# Designing a nanobody against a bacterial DUF1579 protein

The target is a bacterial protein containing a DUF1579 domain. Its binding site combines strands bearing hydrophobic side chains with polar loops, one of them rich in acidic residues.

Target sequence: MPHGRILVAFLAVLTLTASESASASGDTSTAPSTSPAGVEDGQRDFDWEIGAWHTEVRVLADPLSETEDEWLRFEGTSVVRPLLDRRANVVELEVAGPNGRIEGLNMRLYEPHARRWSLTFVNIRNGLLTPSVYGGFHDGVGEFYGDDQLGGRPIKVRFLIYRQGPDRAKFEQAFSQDGGVTWETNWIAVDRRIDPHG

Starting nanobody: QVQLVESGGGLVRTGGSLRLSCAASGSSFILIYFKWYRQAPGLQREWIATIRPRDGPKYASSVEGRFTGSRENEETVYLYLNNLEPEDTAVYYCEVLEVPDYQRYWGQGTQVTVSS

A model of the two together, with the target as the first chain:
Amino acid sequence: MPHGRILVAFLAVLTLTASESASASGDTSTAPSTSPAGVEDGQRDFDWEIGAWHTEVRVLADPLSETEDEWLRFEGTSVVRPLLDRRANVVELEVAGPNGRIEGLNMRLYEPHARRWSLTFVNIRNGLLTPSVYGGFHDGVGEFYGDDQLGGRPIKVRFLIYRQGPDRAKFEQAFSQDGGVTWETNWIAVDRRIDPHG
Amino acid sequence: QVQLVESGGGLVRTGGSLRLSCAASGSSFILIYFKWYRQAPGLQREWIATIRPRDGPKYASSVEGRFTGSRENEETVYLYLNNLEPEDTAVYYCEVLEVPDYQRYWGQGTQVTVSS
Repeated sequence: MPHGRILVAFLAVLTLTASESASASGDTSTAPSTSPAGVEDGQRDFDWEIGAWHTEVRVLADPLSETEDEWLRFEGTSVVRPLLDRRANVVELEVAGPNGRIEGLNMRLYEPHARRWSLTFVNIRNGLLTPSVYGGFHDGVGEFYGDDQLGGRPIKVRFLIYRQGPDRAKFEQAFSQDGGVTWETNWIAVDRRIDPHG
Repeated sequence: QVQLVESGGGLVRTGGSLRLSCAASGSSFILIYFKWYRQAPGLQREWIATIRPRDGPKYASSVEGRFTGSRENEETVYLYLNNLEPEDTAVYYCEVLEVPDYQRYWGQGTQVTVSS
């Protein structure tokens, strides 16, 4: 029995992409780019997401394949909890649909020296970490990149987070098999905040 | 520790039929795509069929019209091999694609031998 496709598929569920976004916009003055760490450090980039969310997910069943694409639907919850003074957070994802359920964690860690986040998905049923992706937020959009494999082929992973006000968010993952020139979306999630006022 | 077991192979005469099955166990994931491959001695493994979760199966041109795939449930699929020819002699393998992580698992294979 060939075990052993390493975790490429785990990354695909909540897989992250690194952002190369430049942060140079809007500052033509001598404002110090080496300002104290609290300015533009990004440690609070996920504060808006803390709390409980109703989550609807569409997942492409067989990405980057020659077969016709099928999208599977799941619905449930995401609960985002802060950890260690907001230097980390975790998403608990629990969704289900006609074909089964998806249960996982997305662990987010802030790297203060690089001023970026790492995001790592864990499928709770097997307990294995997936390759991390890296990035941050710019203009309300989180953009994260990483490297992975799918079916033994090297791929690039892009994960986008769109904050759509205080009570809505959209998440998209895409793969590229040509070094980031073209992308195929394989995960689309829409979150709506579960009313904290009851 | 997903385990895949193919079965149903055997020896048949030209023009005969077999039903292969692939059963997955030990998974709590969604097992979405089952794919069938075959490998004749000395040749590379050839994709022959994909059993899709909701749409009908898809087939390689070499077997379309003769082979029919079906899904029994989330963990078991069949491949009906009809009008077999000696060129269909191979070890037949099942691969399952697991969502959401796109992990792939292979079985040990089941031998199909078609005699003249």

All structures and outcomes here are model predictions, untested by experiment. Numbering is sequential along each chain and follows no antibody scheme. Each step mutates the parent, the best design so far, and the CDRs are the nanobody's binding loops.

## Step 1

Problem: Is the variant with R52N, L97I, Y102K and Q103M predicted to improve on the parent?

Solution: No, it is a large step backward, with no reliable pose. The parent's Arg52 (CDR2) pairs with target Glu68, while its Tyr102 (CDR3) hydrogen-bonds to the target's Leu60 backbone and rests against Pro63, Leu150 and Phe175. Lysine probably suits that hydrophobic patch poorly, but the mutations cannot be judged separately.

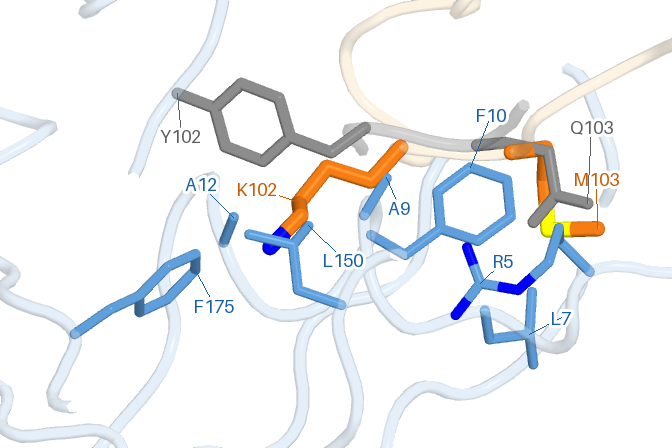
Y102K and Q103M, laid onto the parent's pose near target Arg5, Leu150 and Phe175, with old side chains gray, new ones orange and target residues blue. Dashes in these pictures mark polar contacts in a single prediction; the text follows the consensus of the predictions, so the two can differ.

## Step 2

Problem: True or false: S28V with P100F strengthens predicted binding.

Solution: False; it gets much weaker, and no dependable pose emerges. Valine lacks the hydroxyl with which Ser28 (CDR1) can hydrogen-bond to target Arg125. Phenylalanine may also be too bulky where Pro100 (CDR3) meets target Ile102.

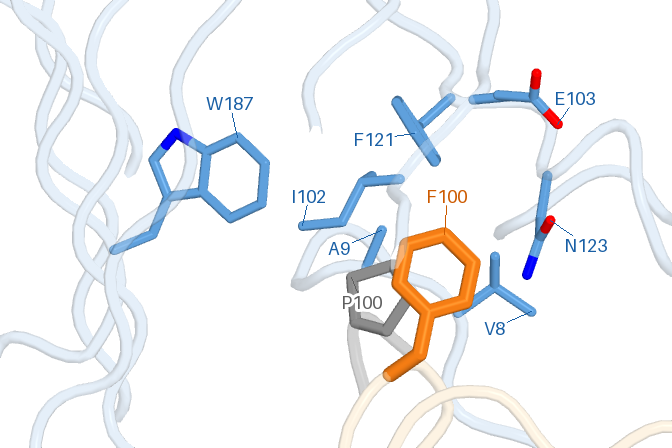
P100F near target Ile102, Phe121 and Trp187.

## Step 3

Problem: What is the expected outcome of I32N with P100L?

Solution: Probably diminished binding, with an uncertain pose. The parent's Ile32 (CDR1) lies against target Ala61 and Leu72, nonpolar neighbours that offer asparagine little. Replacing Pro100 may also loosen CDR3.

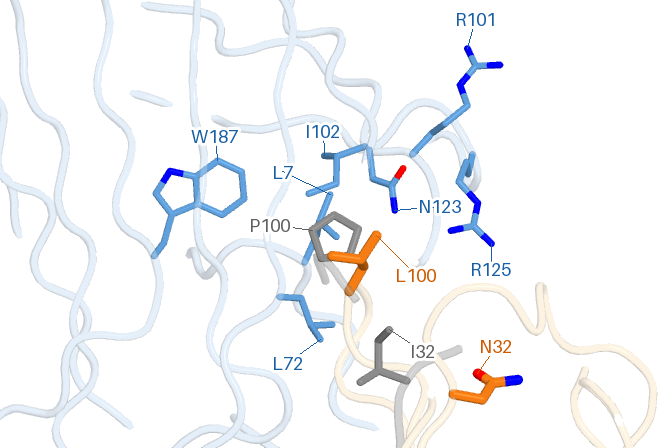
P100L and I32N near target Leu72, Ile102 and Trp187.

## Step 4

Problem: Is S28D with R52K predicted to beat the parent?

Solution: Yes, an improvement, and it becomes the parent. Asp28 forms a salt bridge and a backbone hydrogen bond with target Arg125, while the binder's Arg104 gains contact with target Gly151. Lys52 gives up arginine's salt bridge to target Glu68. The new charge pair plausibly helps, though neither mutation is tested alone.

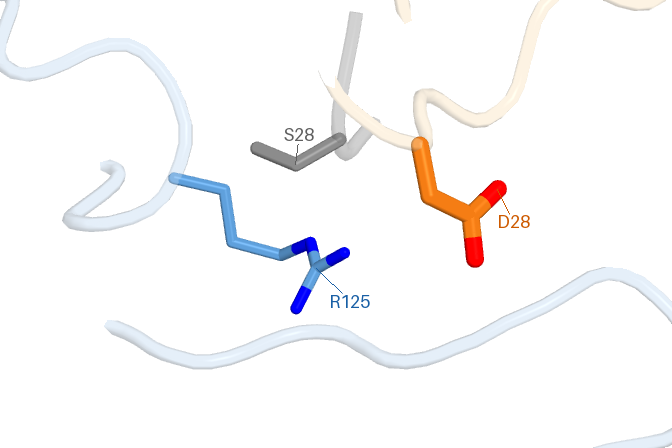
S28D beside target Arg125.

## Step 5

Problem: True or false: I30T, K58S, L97I and D101K together strengthen predicted binding.

Solution: False; it falls sharply, leaving no trustworthy pose. The parent's Ile30 touches target Phe74, Asn99 and Gly100, its Lys58 touches Thr67, and its Asp101 hydrogen-bonds to Asn123 and Asn126. Shrinking the first two and reversing the charge of the third could each contribute.

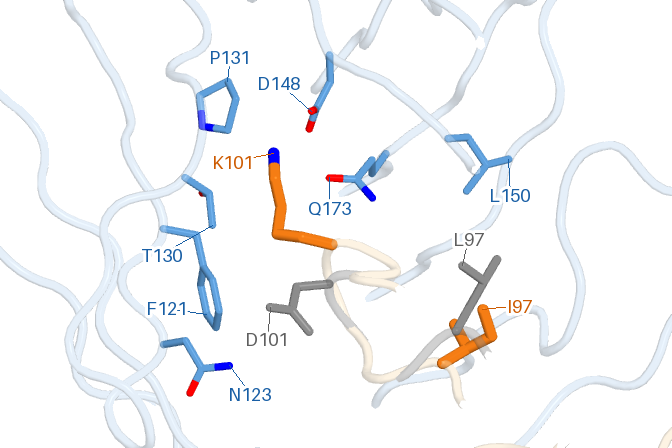
D101K and L97I near target Phe121, Asn123 and Leu150.

## Step 6

Problem: What is the expected outcome of I30L with K58R?

Solution: Probably unchanged binding, so the parent stays. Leu30 keeps target Phe74 and Gly100 as neighbours and trades Asn99 for Ile102. Arg58 only grazes target Thr67 and Glu68. Both mutations preserve side-chain character, which may explain the tie.

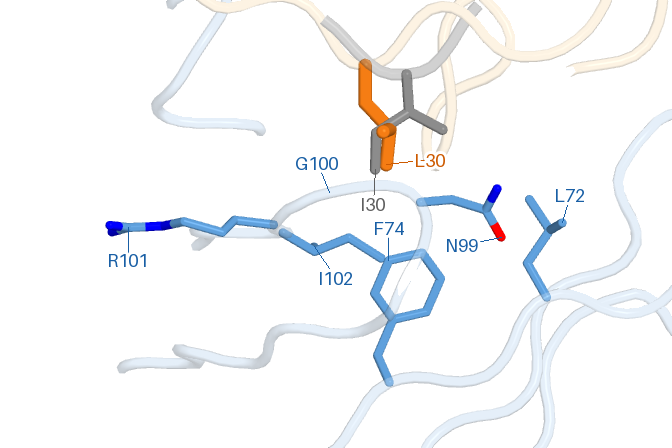
I30L near target Phe74, Asn99, Gly100 and Ile102.

## Step 7

Problem: Is D28Q with P100E predicted to improve on the parent?

Solution: No, a step backward, and the pose shifts. Neutral Gln28 loses the salt bridge to target Arg125 and lies against Asn126. Glu100 pairs with Arg125 instead, but abandons proline's contacts with target Ile102, Phe121 and Trp187. The relocated salt bridge apparently cannot repay the lost hydrophobic packing.

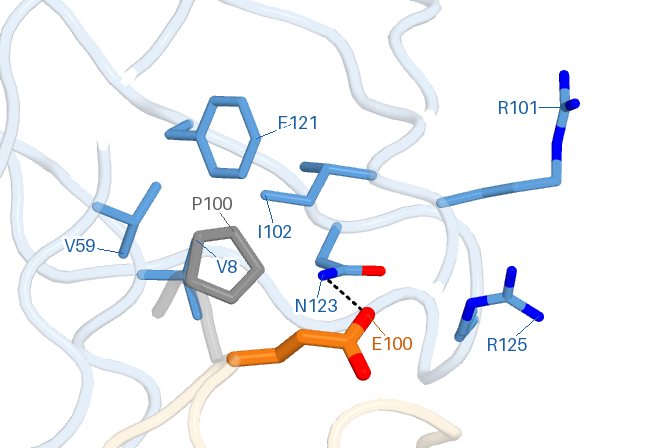
P100E near target Val8, Ile102, Phe121 and Arg125.

## Step 8

Problem: True or false: D101E with Y102F strengthens predicted binding.

Solution: False; it becomes far weaker, with no settled pose. Glutamate lengthens the side chain facing target Asn123 and Asn126, and phenylalanine removes the hydroxyl available to the target's Leu60 backbone. Hydrogen bonds need precise geometry, so either small change might matter.

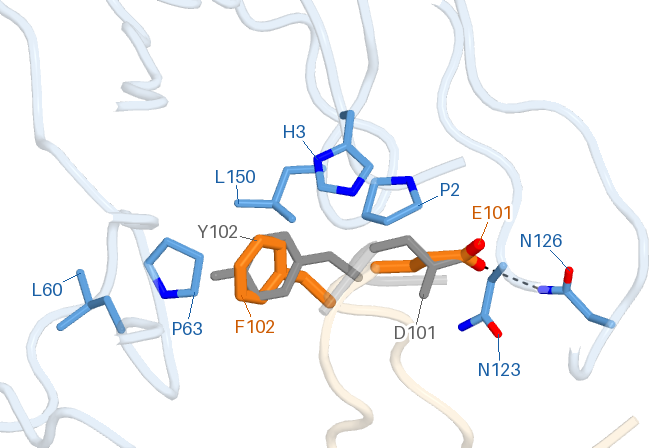
Y102F and D101E near target Leu60, Pro63, Asn123 and Asn126.

## Step 9

Problem: What is the expected outcome of L97N, D101H, Y102F and R104G?

Solution: Probably much diminished binding, and the pose is unresolved. Besides altering the binder's Asp101 and Tyr102, this removes Arg104, which hydrogen-bonds to the target's Gly151 backbone, and makes position 97 polar. So much of CDR3 changes that no single cause stands out.

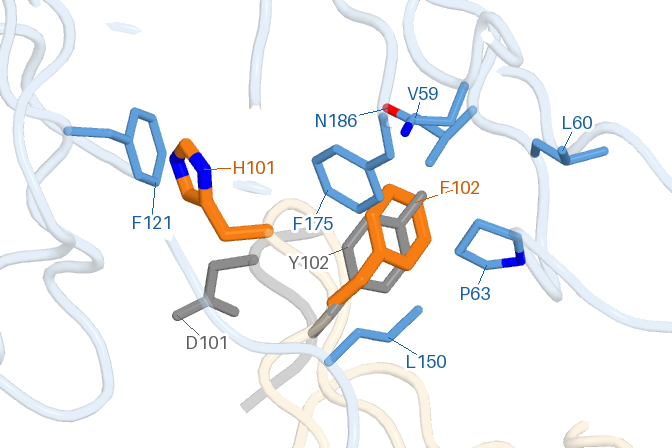
Y102F and D101H near target Leu60, Phe121, Leu150 and Phe175.

## Step 10

Problem: Is the variant with Y33L, P53V, R54T and K58Q predicted to beat the parent?

Solution: Yes, an improvement, and these mutations carry forward. Leu33 loses tyrosine's hydrogen bond to target Glu70 but sits against Ala61 and Asp62. In CDR2, Val53 and Thr54 make backbone hydrogen bonds with Glu70, and threonine adds a side-chain bond in place of arginine's salt bridge. Valine also meets target Leu72 and Asn99, while Gln58 bonds to the backbone of Glu66 and Glu68.

The binder's Leu31 now reaches target Phe74 as Ile30 leaves it. Closer hydrogen bonding along the acidic stretch may explain the gain, which belongs to the whole set.

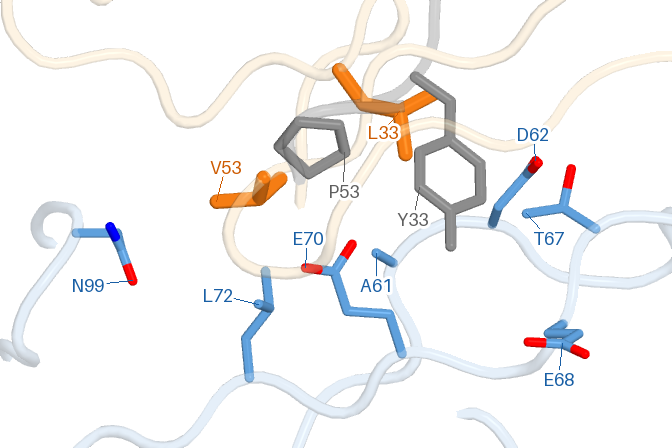
Y33L and P53V near target Ala61, Asp62, Glu70 and Leu72.

## Step 11

Problem: True or false: F29L with D101I strengthens predicted binding.

Solution: False; it is essentially unchanged, and the parent stays. Phe29 only brushes target Arg125, so leucine has little to lose. Ile101 still touches target Asn123 but forfeits the hydrogen bonds to it and Asn126, suggesting that these are dispensable in this parent.

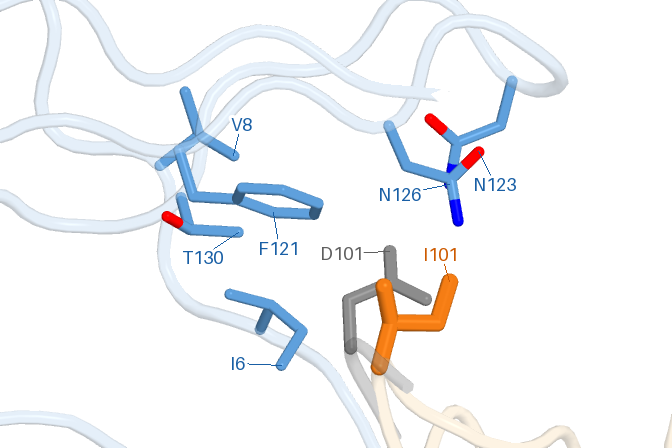
D101I near target Phe121, Asn123 and Asn126.

## Step 12

Problem: What is the expected outcome of D101G with Y105K?

Solution: Probably diminished binding. Gly101 loses contact with the target altogether, and position 105 has no stable contact before or after. Since isoleucine is tolerated at 101, lost packing or added loop flexibility is a likelier cause than lost hydrogen bonds, though Y105K could act indirectly.

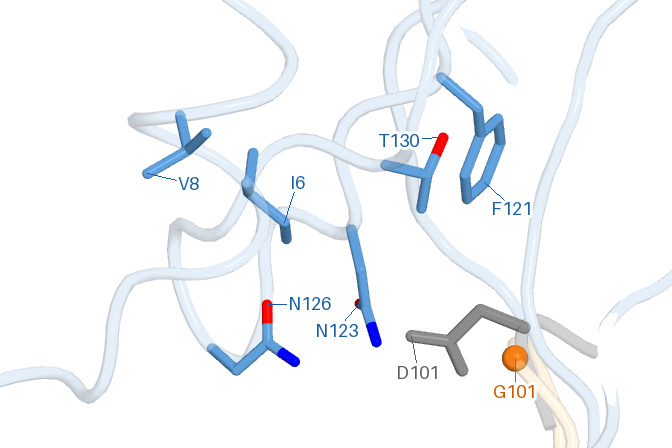
D101G near target Phe121, Asn123 and Asn126.

## Step 13

Problem: Is the variant with L31F, T50H, Y102F and Y105S predicted to improve on the parent?

Solution: No, it is far weaker. Phe31 keeps target Asn99 and meets Leu72, but leaves Phe74, Gly100 and Ile102. His50 loses threonine's hydrogen bond to target Thr67. Phe102 retains its hydrophobic neighbours without the bond to target Leu60. Every variant lacking that hydroxyl fares badly, although always alongside other mutations.

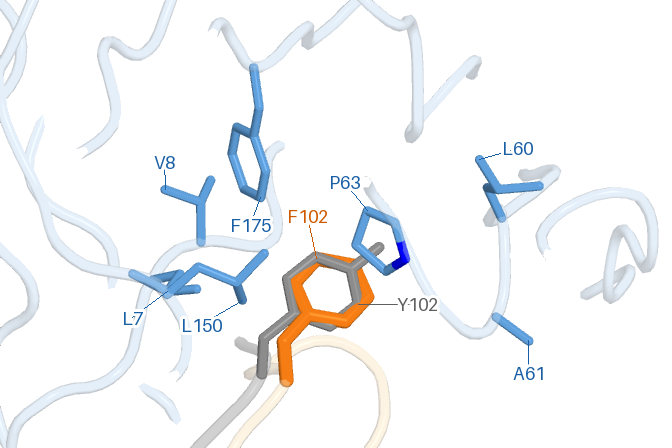
Y102F near target Leu60, Pro63, Leu150 and Phe175.

## Step 14

Problem: True or false: F29D, L31R, T50L and D55R together strengthen predicted binding.

Solution: False; it drops steeply. Asp29 and Arg55 gain salt bridges to target Arg125 and Glu68, respectively. However, Arg31 leaves the Phe74 patch, Leu50 cannot hydrogen-bond to target Thr67, and position 55 loses its backbone bond to Glu70. Exposed charge pairs seem poor compensation for a close fit.

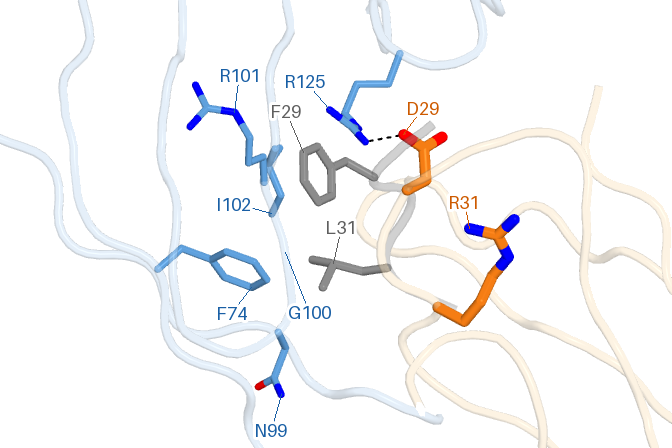
L31R and F29D near target Phe74, Asn99 and Arg125.

## Step 15

Problem: What is the expected outcome of L31R, K52R, V53L and L97I?

Solution: Probably diminished binding. Arg31 makes a backbone hydrogen bond to target Asn99 but again gives up the Phe74 patch, a plausible cost. Arg52 regains the salt bridge to target Glu68, Leu53 loses touch with Asn99, and Ile97 only skims Asp62.

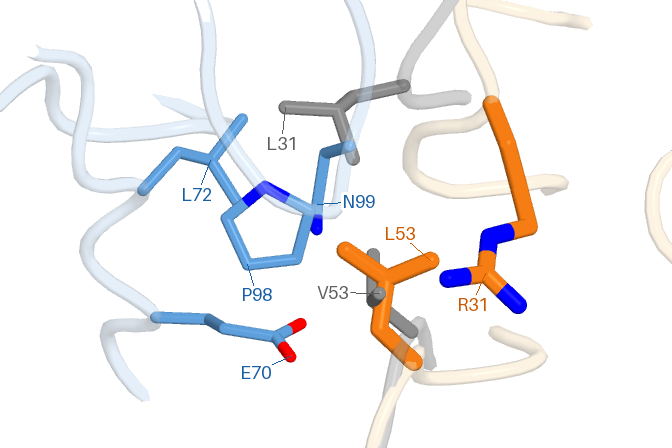
L31R and V53L near target Glu70, Leu72 and Asn99, with the parent laid onto the new pose.

## Step 16

Problem: Is K35N with L97K predicted to beat the parent?

Solution: No, a large step backward. Asn35 loses lysine's salt bridge to target Asp62, and Lys97 forms one instead. The binder's Thr50 and Lys52 also lose their hold on target Thr67. Where the positive charge comes from appears to matter, as may the leucine it displaces.

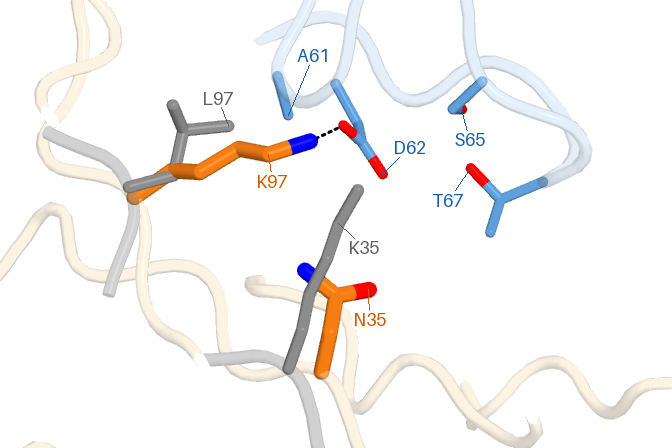
K35N and L97K near target Asp62, Ser65 and Thr67.

## Step 17

Problem: True or false: I30S with L31M strengthens predicted binding.

Solution: True, it improves, and both mutations are kept. Ser30 only grazes target Arg125, which isoleucine lay against. Met31 keeps target Phe74, Asn99 and Gly100 but loses Ile102. The binder's Val99 gains target Leu72, while Pro100 loses Phe121 and Trp187. Flexible methionine may fit more comfortably, but the contacts do not clearly explain the gain.

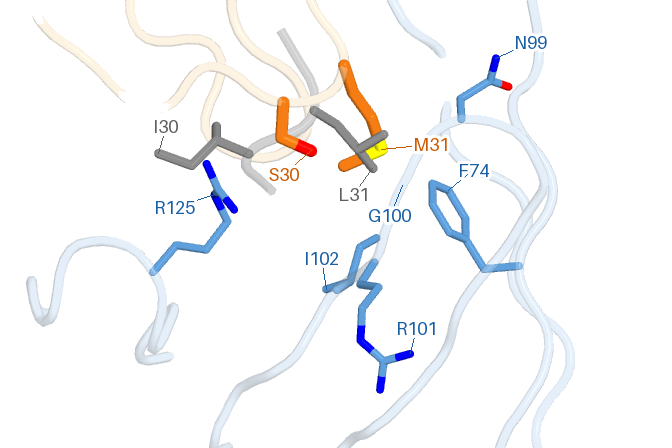
L31M and I30S near target Phe74, Asn99, Gly100 and Arg125.

## The resulting design

The best design comes from step 17 and carries S28D, I30S, L31M, Y33L, R52K, P53V, R54T and K58Q. It is predicted to bind far better than the starting nanobody, with a confidently modelled interface.

Final sequence: QVQLVESGGGLVRTGGSLRLSCAASGSDFSMILFKWYRQAPGLQREWIATIKVTDGPQYASSVEGRFTGSRENEETVYLYLNNLEPEDTAVYYCEVLEVPDYQRYWGQGTQVTVSS

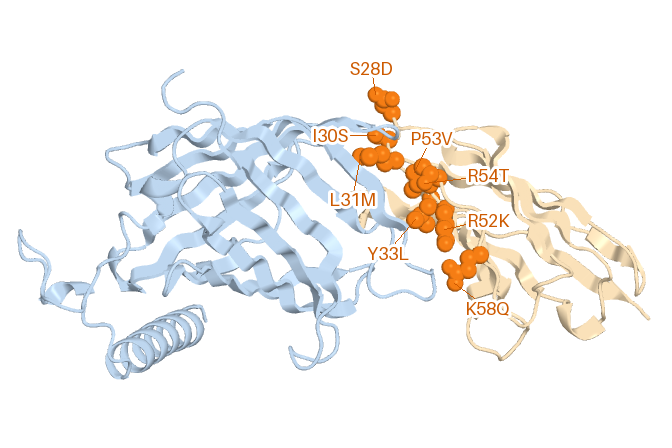
The final complex, with the target pale blue, the binder pale orange and side chains that differ from the start as orange spheres.

## What this target wants

Because the mutations come in groups, preferences at single positions are inferences. In CDR1, the predictions favor aspartate at 28 beside target Arg125, although only its backbone bond persists in the final model. They also favor methionine or leucine at 31 against target Phe74, and leucine at 33 with lysine at 35 beside Asp62.

In CDR2, they favor hydrogen bonds along the target's acidic stretch: the binder's Thr50 to Thr67, its Gln58 to the Glu66 and Glu68 backbone, and its residues 53 to 55 to Glu70, with compact valine and threonine at 53 and 54.

In CDR3, they favor Leu97 and Arg104 at target Asp62, rigid Pro100 against target Ile102, and aspartate or isoleucine at 101 against Asn123. Tyr102 offers both a ring for target Pro63, Leu150 and Phe175 and a hydroxyl for the Leu60 backbone.

The predictions disfavor arginine or phenylalanine at 31, glycine at 101, replacing Pro100 or Tyr102, and trading close packing or well-placed hydrogen bonds for extra salt bridges.